Biochemist: Which surface is this nanobody meant to cover? The target is a SiaC family regulatory phosphoprotein domain-containing protein from Bacteroidota.

Target sequence: MKSYSVNGTLVSPAVDFNIETRVLEISGYSRPENVRDFYFPLIQWLDDLNVFLVNNRSLNVSIEPFTFKFKFIYFNSSSAKFIYDIIIMLNNFQKDGFPMKIYWYYDADDDELREAGEELSDMANVPFFYVESKRE

Starting nanobody: QVQLVESGGGLVQPGGSLRLSCAASGFTISDYFMTWVRQAPGKGPEWIAVIFSEESISRTDSTKGRFTISRDNAKNTLYLQMTSLKPEDTALYYCAKSSLSGPRRRYRGPGTQVTVSS

Backbone model:
Amino acid sequence: MKSYSVNGTLVSPAVDFNIETRVLEISGYSRPENVRDFYFPLIQWLDDLNVFLVNNRSLNVSIEPFTFKFKFIYFNSSSAKFIYDIIIMLNNFQKDGFPMKIYWYYDADDDELREAGEELSDMANVPFFYVESKRE
Amino acid sequence: QVQLVESGGGLVQPGGSLRLSCAASGFTISDYFMTWVRQAPGKGPEWIAVIFSEESISRTDSTKGRFTISRDNAKNTLYLQMTSLKPEDTALYYCAKSSLSGPRRRYRGPGTQVTVSS
């Protein structure tokens, strides 16, 4: 199974799903023109990862956790739907016995982004680690 | 100024139906994802349903498809259609405007009481 990456644009996120490090990251702005076309490959890749992990369960005597990092600057309502779907999929990884730590990044002065994460976490009933970002 | 005002609650017998309304002002309801949440006596809040668009909703399993979220963008109003009501549905129901990224805070209304009793 291969890692997956997409360069970010002014309207669509950067994606870096790294199998070797077990770090899955999405960052930047999310207001793509065709939101379904952007997010469907990500959802498919995550589904393929789950299938891969299930099929190779006997090889994973000690399972190190995956880390999923949400590093959005902005997302619109249509993106929020797909972000919510991704969170539900990550919860299913946990239910299948694959540890998944979920990190929600927010800028120190962006309380609304923090609150958006809390809303999605509450709706999905999936706990997040909240990380205050320091811009570099 | 953002305001949300719920209505349509009341006393209803088991098996009955109610439609809750949430009138929104100070923002355009279609720009946000909107939710219904309930809080039963002695319990924490429970989200019920979310609408992202007319074709994109999600509902909690606990209501087993008996509740349907919708909105009327021309009236800037959110709805919850409840059917086959049960005593365990007794709660304060309120709507909430989600926070999207940006300088806005999440808002909720004061709620409307739904009581299901014979």
């Amino acid at each position: 199974m291969k890692s997956y990456s997409v360069n970010g644009t002014l309207v669509s996120p950067a994606v870096d799903f790294n199998i070797e490090t077990r770090v899955l990251e999405i960052s930047g702005y999310s207001r793509p023109e065709n939101v379904r076309d952007f997010y469907f490959p990500l959802i498919q890749w995550l589904d393929d990862l789950n299938v891969f992990l299930v099929n190779n369960r006997s090889l994973n005597v000690s399972i190190e956790p995956f880390t999923f990092k949400f590093k959005f600057i902005y997302f619109n309502s249509s993106s929020a739907k797909f972000i919510y779907d991704i969170i539900i999929m990550l919860n299913n990884f946990q239910k299948d016995g694959f540890p998944m730590k979920i990190y929600w990044y927010y800028d120190a002065d962006d309380d609304e982004l923090r609150e958006a994460g809390e809303e999605l976490s509450d709706m999905a009933n999936v706990p997040f680690f909240y990380v205050e970002s320091k811009r570099e | 100024q953002v305001q949300l005002v719920e209505s349509g609650g009341g006393l209803v017998q088991p098996g009955g139906s109610l439609r809750l309304s949430c009138a929104a002002s100070g923002f355009t309801i279609s720009d946000y994802f909107m939710t219904w949440v309930r809080q039963a006596p002695g319990k924490g809040p429970e989200w019920i349903a979310v609408i992202f668009s007319e074709e994109s909703i999600s509902r909690t399993d606990s209501t087993k498809g008996r509740f349907t979220i919708s909105r009327d963008n021309a009236k800037n109003t959110l709805y919850l259609q409840m059917t086959s009501l049960k005593p365990e549905d007794t709660a304060l129901y309120y709507c909430a405007k989600s926070s999207l990224s940006g300088p806005r805070r999440r808002y909720r209304g004061p709620g409307t009481q739904v009581t299901v009793s014979s």

Structural biologist: The modelled site is a helical face with an adjoining loop, though the starting nanobody has no reliable placement. All structures and binding outcomes here are computed, not measured. Numbering runs sequentially along each chain, and the reference is the best design so far.

Biochemist: How does the variant with S99K, P103H and R104Y in CDR3 bind compared with the start?

Structural biologist: It is predicted to bind more weakly. Neither version docks convincingly, so contacts cannot explain why.

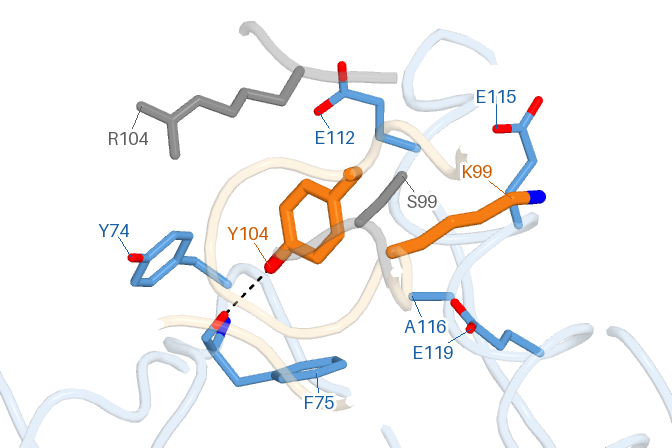
R104Y and S99K near target Y74, E112 and E119, with old side chains gray, new ones orange and target residues blue. Dashes in these pictures mark polar contacts in a single prediction; a bond that most other predictions lack is treated as absent in the text.

Biochemist: Does combining S99K with S101Y and R104T, also in CDR3, damage the interface?

Structural biologist: Yes, predicted binding suffers, and the pose stays uncertain. Both rounds include S99K, but neither isolates it.

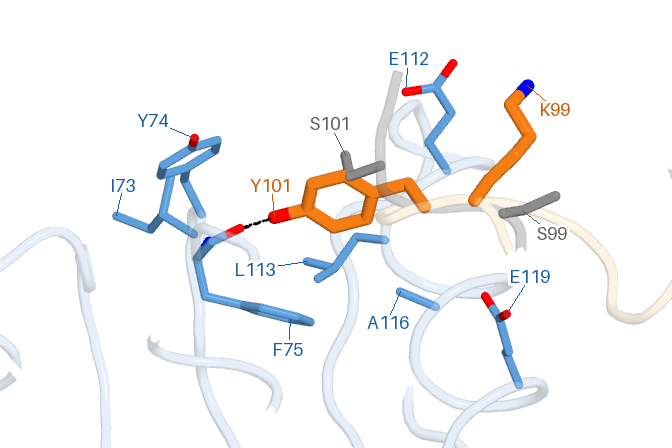
S101Y and S99K near target Y74, F75 and L113.

Biochemist: Tighter or looser after L100Y, R105G and R106N?

Structural biologist: Looser, by prediction. CDR3 gives up two positive charges, but there is no dependable pose to connect that to the result.

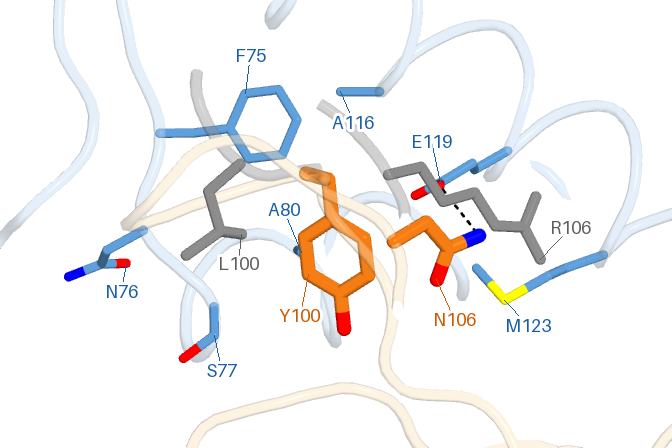
L100Y and R106N near target F75, A116 and E119.

Biochemist: How do F33M, S56E and L100I, one in each CDR, affect the binder?

Structural biologist: It is expected to underperform the reference, again without trustworthy contacts. The starting design stays.

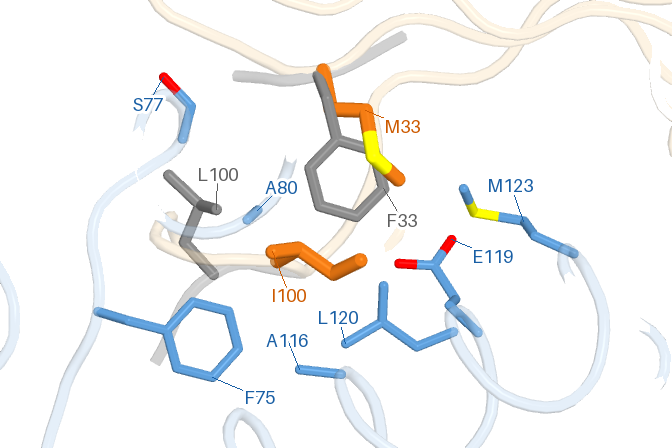
L100I and F33M near target F75, A80 and L120.

Biochemist: Will F33W in CDR1, with S99G and P103G in CDR3, engage the target more strongly?

Structural biologist: Yes, more strongly in the model, and this becomes the reference. A credible pose appears, with binder W33 against target F75, A80, A116, E119 and L120. It also hydrogen-bonds to target E119 and, through its backbone, to S77. The new glycines only graze the target. The larger ring may anchor the binder while a more flexible CDR3 settles beside it, but the changes share the credit.

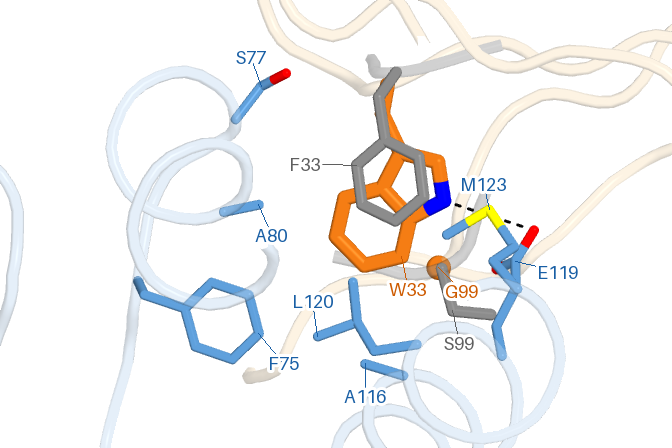
F33W and S99G near target F75, S77, E119 and L120.

Biochemist: Is binding preserved with T35V in CDR1, F52H in CDR2 and S101W?

Structural biologist: No, predicted binding is greatly reduced, and the pose becomes uncertain. In the reference, binder T35 makes little contact, F52 rests on target A80, K81, Y84 and L120, and binder S101 hydrogen-bonds to the backbone of target I73. Histidine may be too polar, or tryptophan too bulky.

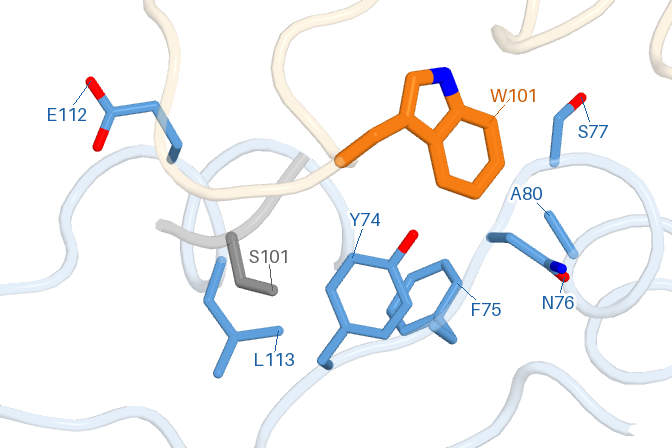
S101W near target Y74, F75 and L113.

Biochemist: How does the S101I, R104W and R105H variant compare?

Structural biologist: It is computed to bind far more weakly, with no settled placement. The reference's R104 hydrogen-bonds to target Y74, and its R105 forms a salt bridge with target E112. Replacing both arginines and the serine hydroxyl probably sacrifices useful polar contacts.

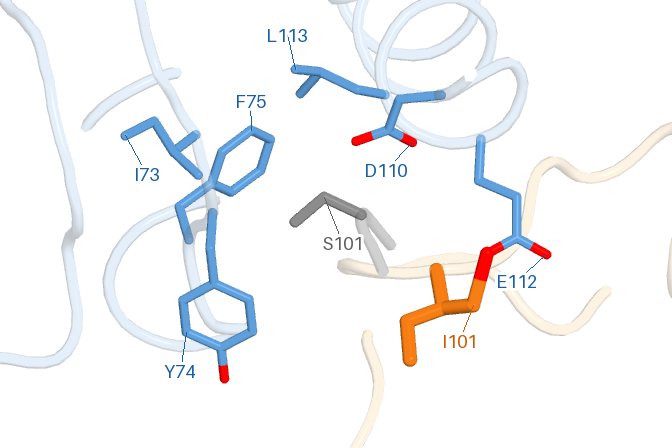
S101I near target I73, Y74 and L113.

Biochemist: Do S56P, G103P and R106D harm the interface?

Structural biologist: Yes, modelled binding suffers badly, and no clear pose remains. Binder R106 pairs with target E119 in the reference, so aspartate there could be repelled. The prolines may also constrain CDR2 and CDR3 unfavorably.

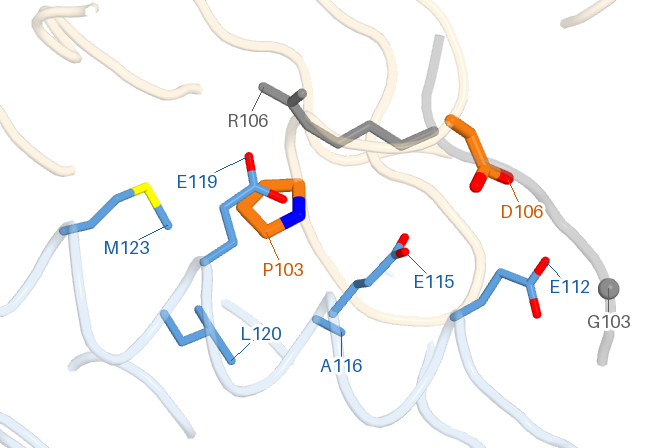
G103P and R106D near target E112, E115 and E119.

Biochemist: Is binding tighter or looser with W33F, S58D and R105L?

Structural biologist: Much looser in the prediction, with no reliable docking. Each change threatens a bond: binder W33 to target E119, binder S58 in CDR2 to target Y84, and binder R105 to target E112. Their effects cannot be separated.

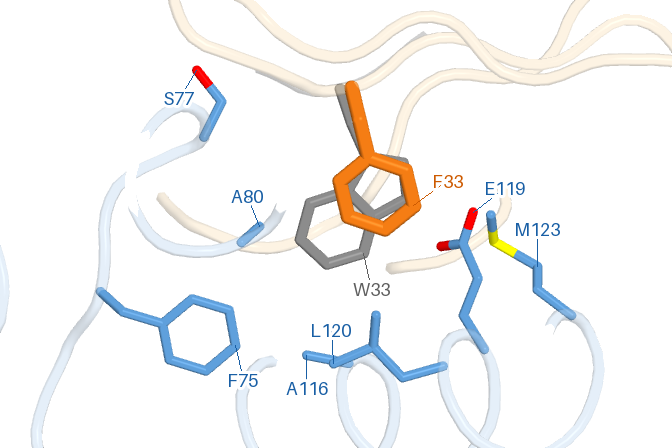
W33F near target F75, A80 and E119.

Biochemist: How would you rate S98M, G103N and R105Y in CDR3?

Structural biologist: The variant is expected to fall far below the reference, and its placement is unresolved. Binder S98 and G103 hardly reach the target, so larger residues might crowd the loop. Tyrosine also cannot keep the salt bridge to target E112.

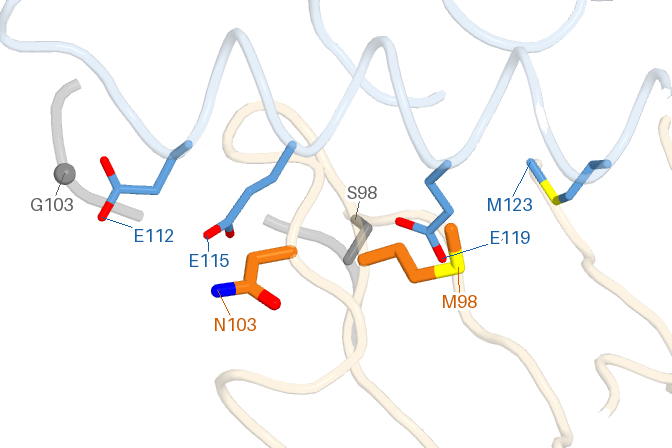
G103N and S98M near target E112, E119 and M123.

Biochemist: Will S98V, S101M and G102D strengthen engagement?

Structural biologist: Yes, predicted engagement is far stronger, and all three carry forward into the reference. Binder V98 now packs against target M123. Binder M101 trades serine's hydrogen bond for broad contact with target Y74, F75, E112, L113 and A116. Binder D102 hydrogen-bonds to target Y74, and its backbone bond moves from target D110 to E112.

The pose shifts too. Binder W33 gains target K81 but loses F75 and its bonds to S77 and E119. In the framework, W47 meets target D122, and D61 forms a salt bridge with target K95. Burying more nonpolar surface plausibly helps, though no single change is isolated.

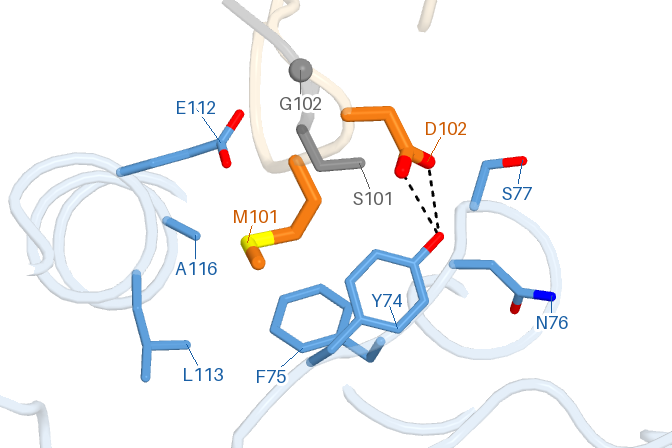
S101M and G102D near target Y74, F75, E112 and L113.

Biochemist: Does binding hold with W33F, G103S and R104S?

Structural biologist: No, it drops sharply in the model, leaving no convincing pose. Binder R104 only brushes the target in this reference. Likelier causes are shrinking binder W33, which lies against target A80, K81, L120 and M123, or disturbing the backbone bond from binder G103 to target E112.

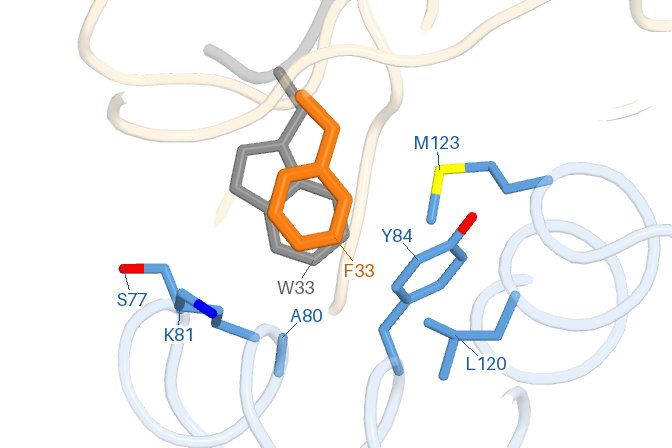
W33F near target A80, K81, L120 and M123.

Biochemist: Describe binding with W33F, F52Y and S58R.

Structural biologist: It is predicted to be far weaker, despite new hydrogen bonds from binder Y52 to target D85 and from binder R58 to the target backbone at M123 and A124. Binder F33 no longer reaches target L120, and the arginine lacks serine's bond to target Y84. It also sits near the positive target K95, whose salt bridge with binder D61 disappears. Repulsion and lost packing may outweigh the gains.

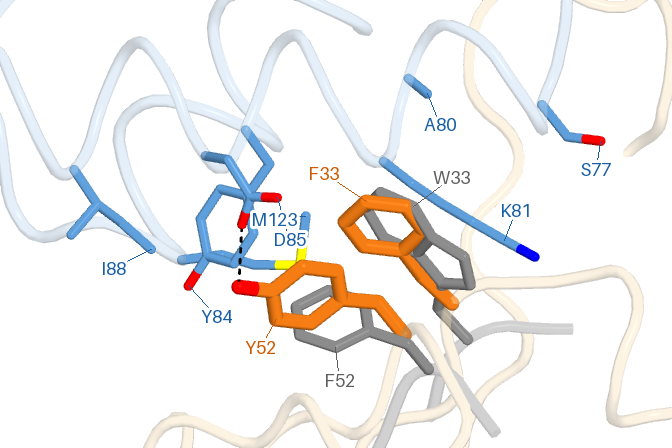
W33F and F52Y near target K81, Y84 and D85.

Biochemist: Would W33P, L100T and G103A damage the interface?

Structural biologist: Yes, computed binding suffers greatly, and the pose moves. Binder P33 merely grazes target S77, and binder A103 has no lasting contact. The reference's L100 packs against target A116, E119 and L120, whereas threonine hydrogen-bonds to target S77. Losing two large nonpolar side chains probably costs more than the new contacts return.

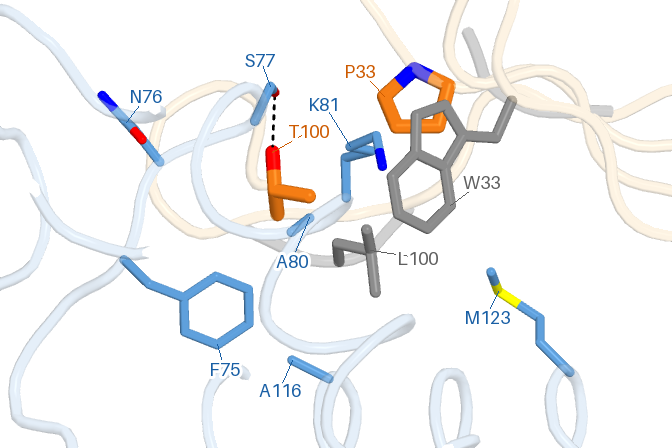
L100T and W33P near target S77, A80 and A116.

Biochemist: Tighter or looser after S58N, V98S and M101S?

Structural biologist: Far looser, as modelled. Binder N58 loses target Y84, while the serines at 98 and 101 only skim target E119 and Y74. The binder shifts, with its W33 returning to target F75 and S77. That fits the idea that valine and methionine hold the reference pose, although S58N may contribute to the loss.

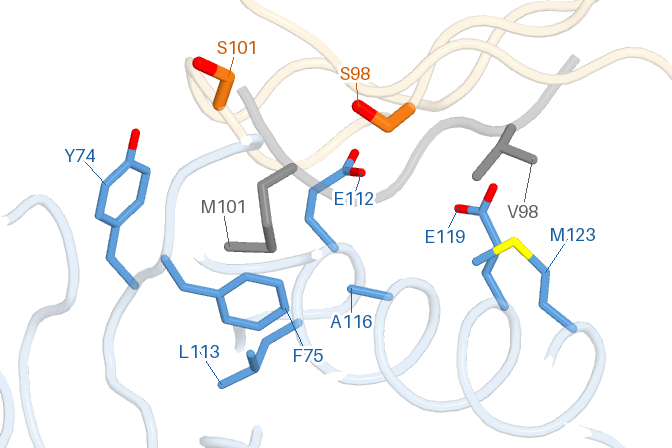
M101S and V98S near target Y74, L113 and M123.

Biochemist: How does the binder fare when V98S and M101S come with S56P instead?

Structural biologist: It is expected to underperform by a wide margin, with no dependable pose. Binder S56 scarcely contacts target K81, so suspicion again falls on lost CDR3 packing, though proline could distort CDR2.

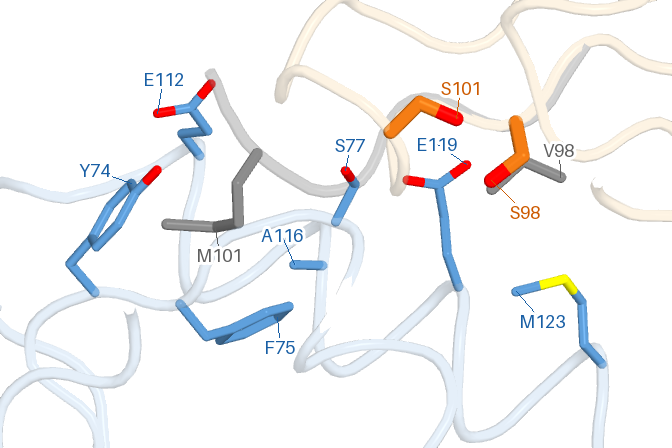
M101S and V98S near target F75, A116 and M123.

Biochemist: Will D102P, G103H and R104M let it engage more strongly?

Structural biologist: No, much less strongly by prediction, and its placement is uncertain. Proline lacks both the carboxylate and the backbone NH of binder D102, so bonds to target Y74 and E112 are at risk. Histidine may not tolerate the loop shape that glycine allows.

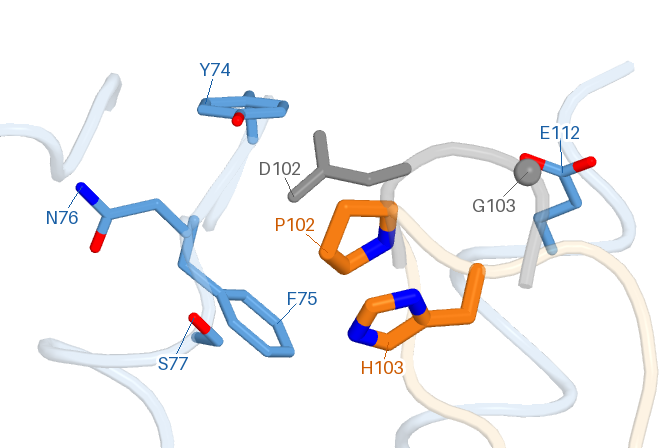
D102P and G103H near target Y74, F75 and E112.

Biochemist: Which design comes out best overall?

Structural biologist: The one from round eleven, carrying F33W, S98V, S99G, S101M, G102D and P103G. It is predicted to bind far better than the start, with a confidently modelled interface.

Its sequence: QVQLVESGGGLVQPGGSLRLSCAASGFTISDYWMTWVRQAPGKGPEWIAVIFSEESISRTDSTKGRFTISRDNAKNTLYLQMTSLKPEDTALYYCAKVGLMDGRRRYRGPGTQVTVSS

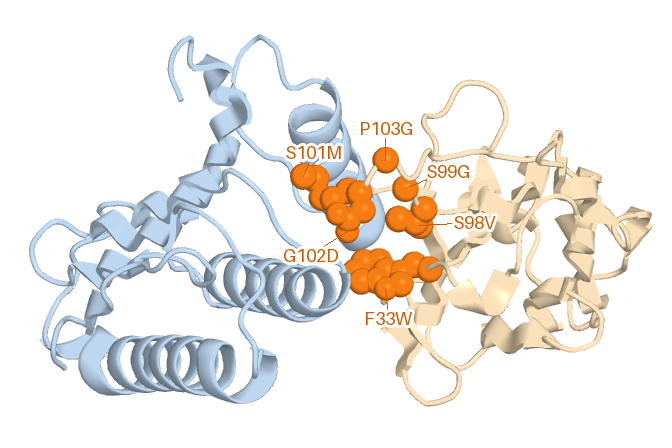
The whole final complex, with the target pale blue, the binder pale orange and side chains that differ from the start as orange spheres.

Biochemist: So what does this target want from a binder?

Structural biologist: The predictions favor a nonpolar center: tryptophan at binder 33 against target A80, L120 and M123, valine at 98 on target M123, leucine at 100 on target A116 and L120, and flexible methionine at 101 reaching target Y74, F75 and L113. Binder W47, V50 and F52 extend that packing across target M123 and Y84.

Around it, they favor matched polar partners: binder S58 with target Y84, binder D102 with target Y74, and salt bridges from binder D61 and R106 to target K95 and E118, respectively. Glycines at binder 99 and 103 offer backbone bonds to target E119 and E112.

They disfavor variants that shrink binder 33, return 98 and 101 to serine, replace G103, or bring positive charge near target K95. Every round combines changes, so each preference for a single position remains an inference.